Engineer: The surface this antibody Fv covers is mostly helical, with exposed hydrophobic side chains among charged ones. It belongs to an ANTAR domain-containing protein from Streptosporangiales.

Target: MTVPQERDNLDLAATAQEIADGAQAGSLDHAAAASVAITCATTRDLAHARSVLDGVTPDDVRRAALELFERLSVQDGRGPG

Starting design: VH: QVQLQESGPGLVKPSETLSLTCTVSGFSLSDYDLHWVRQAPGKGLEWLGVIYTSGNTYYNTPFTSRLTISVDTSKNQFSLKLSSVTAADTAVYYCARGRHMVLDHWGQGTLVTVSS VL: EIVLTQSPDFQSVTPKEKVTITCRASQSLSFGLHWYQQKPDQSPKLLIKHVSVLVSGIPSRFSGSGSGTDFTLTINSLEAEDAATYYCQQGKELPLTFGQGTKLEIK

This is the structural model for those sequences.
Amino acid sequence: MTVPQERDNLDLAATAQEIADGAQAGSLDHAAAASVAITCATTRDLAHARSVLDGVTPDDVRRAALELFERLSVQDGRGPG
Amino acid sequence: QVQLQESGPGLVKPSETLSLTCTVSGFSLSDYDLHWVRQAPGKGLEWLGVIYTSGNTYYNTPFTSRLTISVDTSKNQFSLKLSSVTAADTAVYYCARGRHMVLDHWGQGTLVTVSS
Amino acid sequence: EIVLTQSPDFQSVTPKEKVTITCRASQSLSFGLHWYQQKPDQSPKLLIKHVSVLVSGIPSRFSGSGSGTDFTLTINSLEAEDAATYYCQQGKELPLTFGQGTKLEIK
Repeated sequence: MTVPQERDNLDLAATAQEIADGAQAGSLDHAAAASVAITCATTRDLAHARSVLDGVTPDDVRRAALELFERLSVQDGRGPG
Repeated sequence: QVQLQESGPGLVKPSETLSLTCTVSGFSLSDYDLHWVRQAPGKGLEWLGVIYTSGNTYYNTPFTSRLTISVDTSKNQFSLKLSSVTAADTAVYYCARGRHMVLDHWGQGTLVTVSS
Repeated sequence: EIVLTQSPDFQSVTPKEKVTITCRASQSLSFGLHWYQQKPDQSPKLLIKHVSVLVSGIPSRFSGSGSGTDFTLTINSLEAEDAATYYCQQGKELPLTFGQGTKLEIK
């Protein structure tokens, strides 16, 4: 049974994967989108997803991934942070 | 099958309240935000605001004192009220559903003219 | 708020030619750039989301690219039915904003 937050993670993972697939291989955009996709596919809520993304390296990938994650996760004005 | 349909009076007198309804079908209201966008004749698109699935709203800065967006989930209807209208509020008004701040389906629009 | 500036404002084009429309943002958008088509007397229609993701049902002659502050919509072989006004829209932050539009007409 999928809880509401797990559905959010899976939706974000699917959207991030679409973005990664459209991005140039080896680019910052690809790395950032792929990081969000993998993280959301492997975590059960948005708070845990953010925590995992905080550990991404290098710093430019981490910042881009967090920025994408925040944008995609804002559904009701609350945002993940 | 996603459908959005704006409705309301086409003519509104200055200083009165513009009131529109967006009736929706073909998707769950718990999954999408609802946005209002307007377009003055011959001009570009102007974002007015959003109502989130939570019921929280956010209004574009020029409209914060005049705009109300609400929802009646039992009727699959969203409402826009814009008070104290002037000729500058003459536009085609669209409702559009949103997810991740992408407006993927739009109503056909309804023209509202503000005139004495 | 984020300002989007499109170029050109207007372009008269010949069918089957390649068309490029640009959108420049006042700050970096990080994938938050989307494209809409509006034909005369119609509502806007989403073409491309998240810079480069083509929406289901949109012809493959449309593509999007770009990063940071500079973004491009490309129509690889223009069809007569593509005569329309095109808008970019940023979704990075509220309020959502649109470019001023680019009107394409057929020669």

Analyst: Every structure and binding outcome here is computed, not measured. Numbering is sequential along each chain, and residues without a VH or VL label are the target's. Initially, VL F31 lies against I19, D29 and L68, VH H100 against L72, and VH Y52 along Q75 to G77. Salt bridges join VH R99 to D11, VL K49 to E18, and VL K92 to E67.

Engineer: What does the first round, VH H100R/VL F31Y, do?

Analyst: It ranks worse than the start. The histidine hydrogen-bonds to the L72 backbone, and the phenylalanine covers a largely nonpolar patch. A longer charged side chain or an added hydroxyl might fit poorly, but the variant has no reliable pose, and neither edit can be singled out.

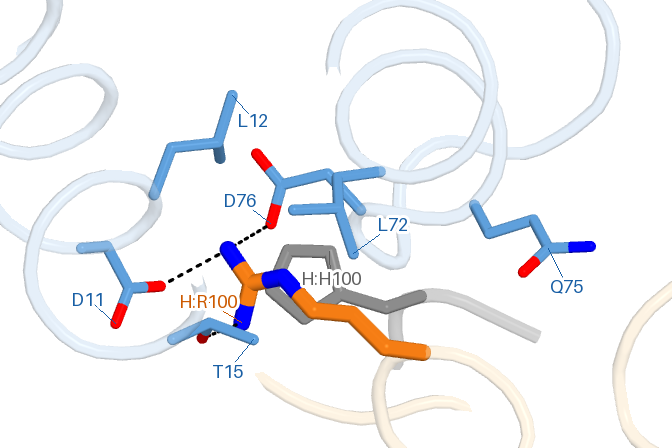
VH H100R near D11, L72 and D76, with the old side chain gray, the new one orange and target residues blue. Throughout, dashed lines are the polar contacts of just the one model drawn; the discussion ignores those that don't recur across predictions.

Engineer: And VL H50G, in CDR-L2?

Analyst: The modelled interaction gets weaker. Glycine removes the ring resting on I19, probably sacrificing useful packing, though the new placement is uncertain.

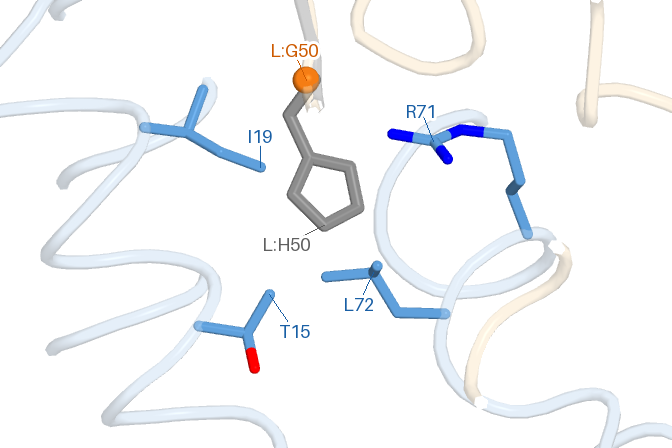
VL H50G laid onto the earlier pose, near I19 and R71.

Engineer: How about VH D33Y/VL F31Y?

Analyst: That comes out behind in the prediction, with no dependable pose. VH D33 only grazes Q75, and tyrosine adds bulk there. Both rounds containing VL F31Y lose ground, but neither isolates it.

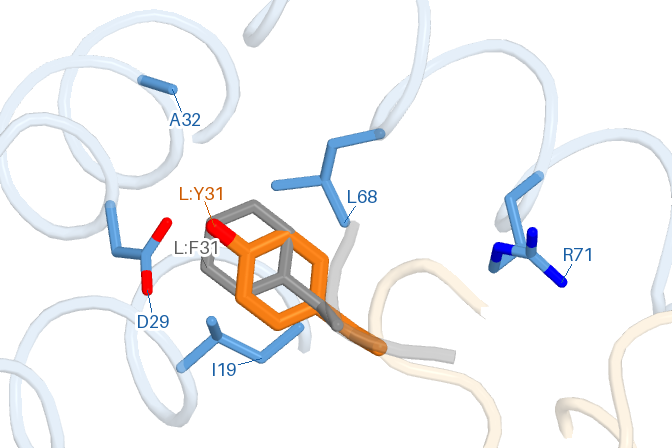
VL F31Y near I19, D29 and L68.

Engineer: What happens with VL F31H/S52N/V53I?

Analyst: The set is predicted to weaken binding. In the start, VL S52 skims G22 and VL V53 meets E18 and I19. Both grow, while VL 31 turns more polar beside I19 and L68. Any of these could matter, and the pose is too uncertain to say which.

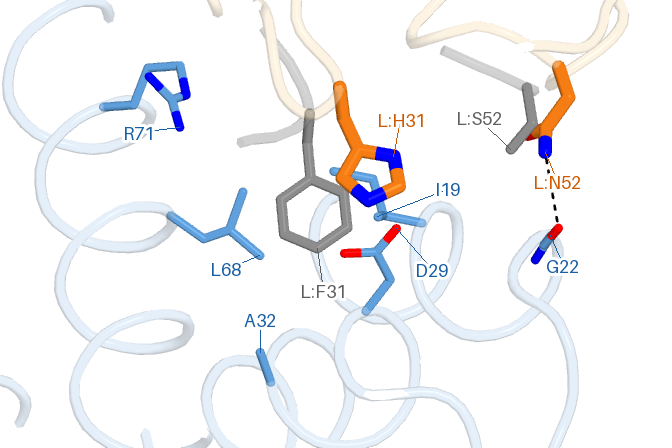
VL F31H/S52N near I19, G22 and L68.

Engineer: And VL F31D/G32D/G91W?

Analyst: It ranks worse, without a trustworthy placement. Aspartate at VL 31 gives up hydrophobic surface and could repel D29. Both glycines sit at the edge of R71, where side chains may lack room.

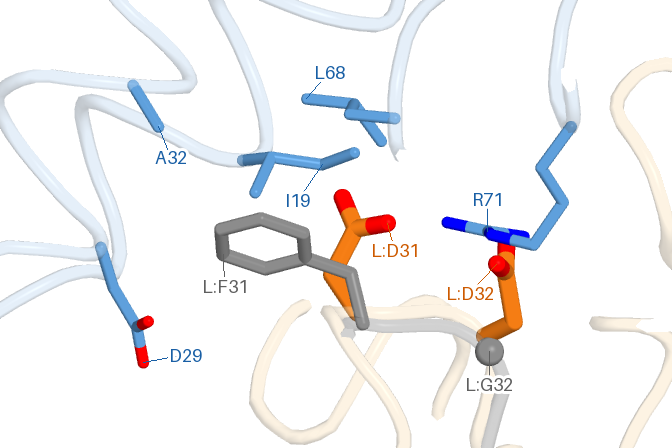
VL F31D/G32D laid onto the earlier pose, near D29 and R71.

Engineer: What about VH R99T/VL G32Q?

Analyst: The pair is predicted to be harmful, so the start remains the best design so far. Threonine cannot keep the salt bridge to D11, and glutamine may crowd R71. With no settled pose, both explanations are inferences.

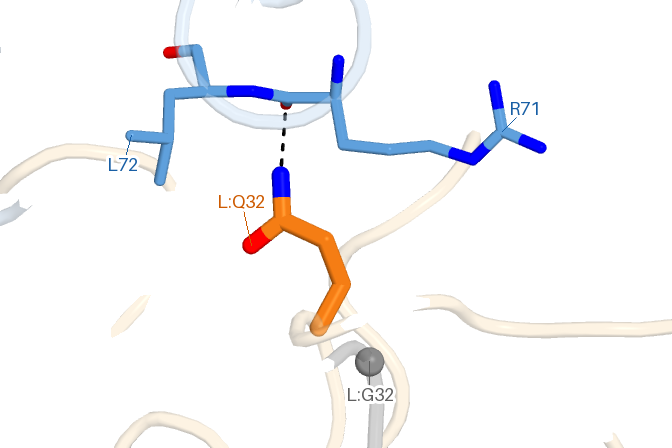
VL G32Q near R71 and L72.

Engineer: How does VL F31M fare?

Analyst: It ranks far better and becomes the best design so far. Methionine keeps the packing on D29 and L68, gives up I19, and gains a hydrogen bond from its backbone to R71. A flexible nonpolar side chain may let CDR-L1 settle more comfortably in this pose.

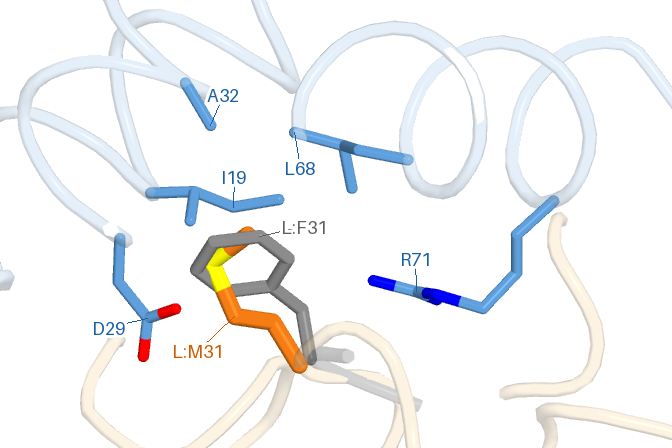
VL F31M near D29, L68 and R71.

Engineer: From there, what does VL M31W do?

Analyst: The modelled interaction gets much weaker. Methionine's contacts with D29, L68 and R71 give way to an unresolved pose. Tryptophan is hydrophobic too, so its bulk is the likelier problem.

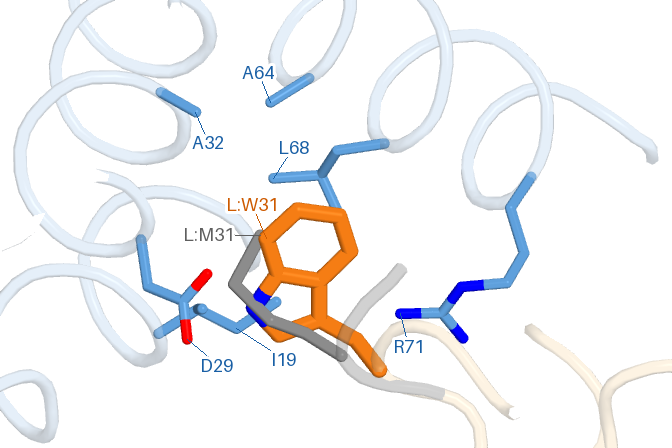
VL M31W near D29, A32, A64 and L68.

Engineer: And VH M101W/VL M31F/VL V51T?

Analyst: This comes out ahead in the prediction, and all three edits carry forward. In CDR-H3, VH M101 has no consistent partner, whereas tryptophan lays its broad ring on V74 and Q75. The restored VL F31 reaches A32 and A64 as well as I19, D29 and L68, and its backbone hydrogen-bonds to D29. VL 51 goes from no stable contact to brushing G22.

The pose also shifts. VH H100 gains packing on Q75 and D76 and a hydrogen bond to D76, but loses its bonds to D11 and the L72 backbone. VL H50 loses one to R71. Phenylalanine may suit this arrangement better than the starting one, though no single edit can take the credit.

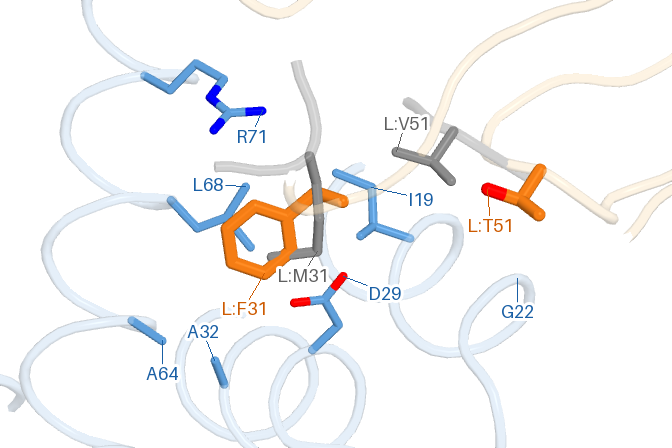
VL M31F/V51T near G22, A32, A64 and L68.

Engineer: What comes of VH T57I/Y58R, in CDR-H2?

Analyst: The pair is predicted to strengthen binding and joins the best design so far. VH 57 has no lasting target contact before or after, and either residue at VH 58 only grazes P80. Neighbouring VH N56 gains a hydrogen bond to the G77 backbone, so the benefit may be indirect, through the loop's shape.

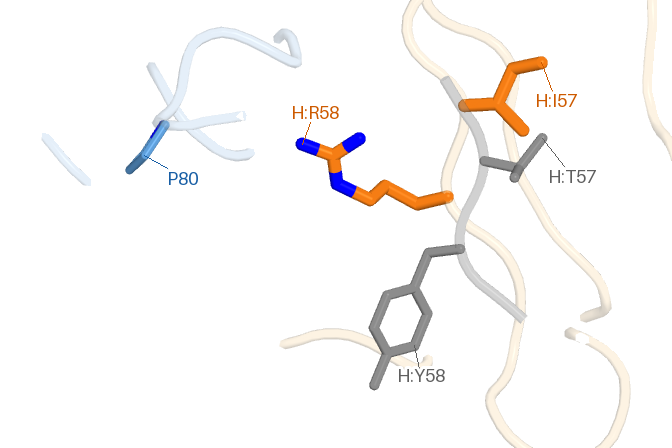
VH T57I/Y58R with target residue P80.

Engineer: And VL S52H?

Analyst: It falls far behind in the prediction. Serine's hydrogen bond to the G22 backbone is traded for packing on G22 and A23. VL V53 gains contact with E18, but VL S30 loses its hydrogen bonds to R71, and VL F31 its backbone bond to D29. The larger ring may nudge the light chain out of position.

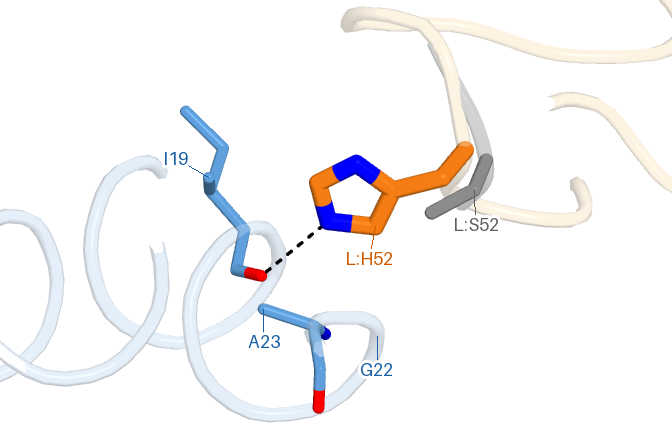
VL S52H near G22 and A23, with the old binder laid onto the new pose.

Engineer: What about VH Y52A/S54N/W101L?

Analyst: That ranks far worse and cannot be placed reliably. It removes the rings covering D76 and G77 and covering V74 and Q75, while VH S54 has no regular contact to lose. Lost aromatic packing is plausible, but the edits are not separated.

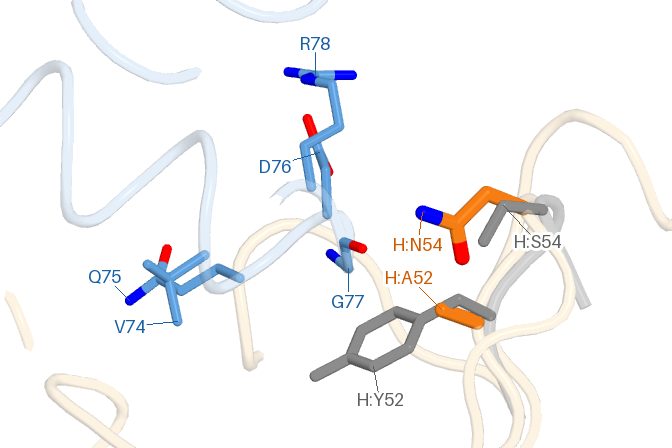
VH Y52A/S54N laid onto the earlier pose, near Q75, D76 and G77.

Engineer: What does VL F31W do in this background?

Analyst: It is predicted to weaken binding sharply. Tryptophan still meets I19, D29 and L68, but misses A32, A64 and the backbone bond to D29. VL S30 loses its hydrogen bonds to E67 and R71, although the VL L29 backbone gains one to R71. Again, the double ring seems too large to seat well.

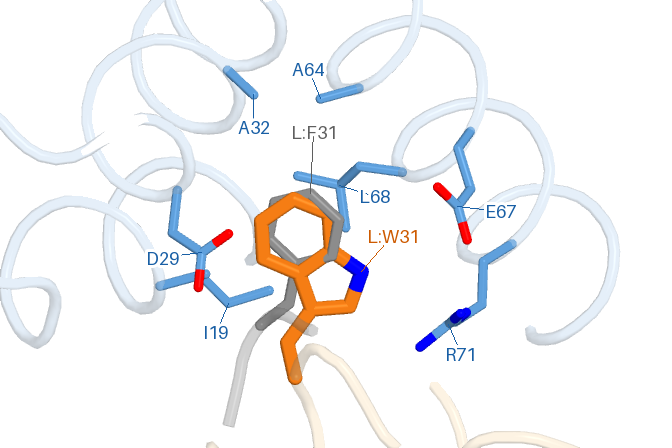
VL F31W near A32, A64, E67 and R71.

Engineer: And VH S54G?

Analyst: It is predicted to be harmless, ranking about the same, and is not kept. Neither residue holds a steady contact with the target, which may explain the indifference.

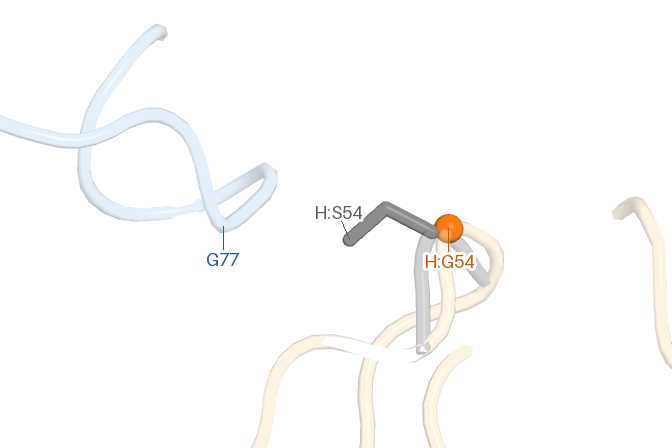
VH S54G with target residue G77.

Engineer: How about VH Y52P?

Analyst: The modelled interaction gets much weaker. Tyrosine lies across D76 and G77, whereas proline hardly reaches G77. VH W101 also loses V74, and hydrogen bonds from VL S30 to R71 and VL F31 to D29 disappear. The missing aromatic ring, proline's backbone constraint or both may unsettle the wider interface.

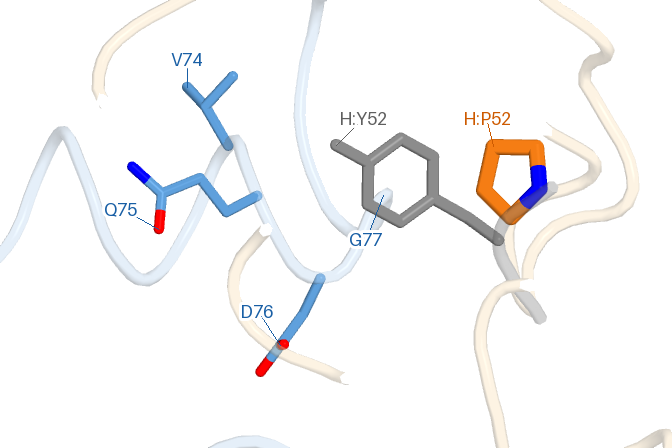
VH Y52P near V74, D76 and G77.

Engineer: And VH Y52D/W101R?

Analyst: It comes out far behind in the prediction. Aspartate touches Q75 and G77 and hydrogen-bonds to the G77 backbone. Arginine leaves V74 and Q75 for hydrogen bonds with D76 and R78. Other contacts form nearby, but VH N56 loses its bond to G77, and VH H100 its bond to T15 and packing on Q75. The new polar contacts apparently cannot make up for those losses and the missing rings, perhaps because burying charges is costly.

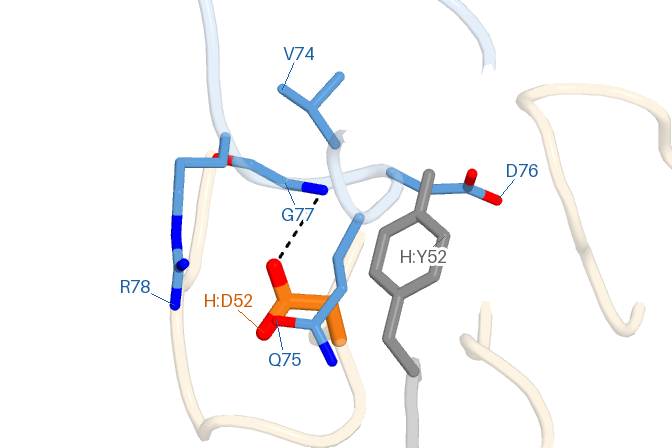
VH Y52D near Q75, G77 and R78.

Engineer: Which design ranks best overall?

Analyst: The one carrying VH T57I/Y58R/M101W and VL V51T. It ranks far better than the start, and its interface is predicted with confidence.

Its sequence: VH: QVQLQESGPGLVKPSETLSLTCTVSGFSLSDYDLHWVRQAPGKGLEWLGVIYTSGNIRYNTPFTSRLTISVDTSKNQFSLKLSSVTAADTAVYYCARGRHWVLDHWGQGTLVTVSS VL: EIVLTQSPDFQSVTPKEKVTITCRASQSLSFGLHWYQQKPDQSPKLLIKHTSVLVSGIPSRFSGSGSGTDFTLTINSLEAEDAATYYCQQGKELPLTFGQGTKLEIK

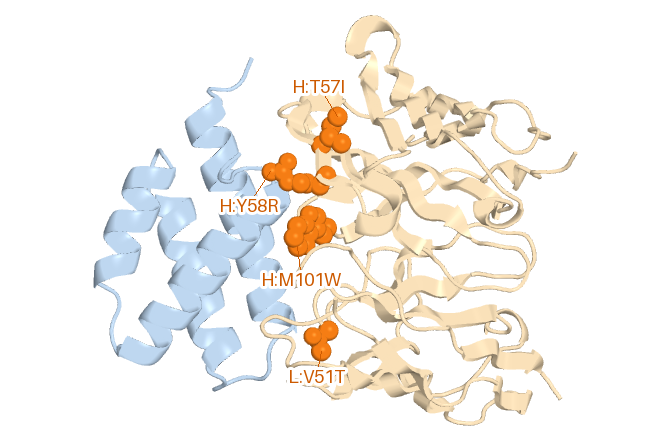
The whole final complex, target pale blue and binder pale orange, with side chains that differ from the start as orange spheres.

Engineer: So what does this target want from a binder?

Analyst: The predictions favor packing at two sites. The patch around I19, A32, A64 and L68 suits phenylalanine or methionine at VL 31, depending on the background. The stretch from V74 to G77 suits aromatic rings, here VH Y52 and VH W101. VH H100 spans T15, L72, Q75 and D76, while VL H50 covers E18 and I19.

Around these, the favored design has small hydrogen-bonding residues: VL S30 to E67 and R71, VL S52 to G22, and VH N56 to G77. Opposite charges pair VH D31 with R7, VH R99 with D11, and VL K49 with E18.

Single edits argue against tryptophan at VL 31, glycine at VL 50, histidine at VL 52 and proline at VH 52. Combined edits suggest, less firmly, avoiding polar groups at VL 31, side chains at VL 32, and small or charged replacements for VH Y52 and VH W101.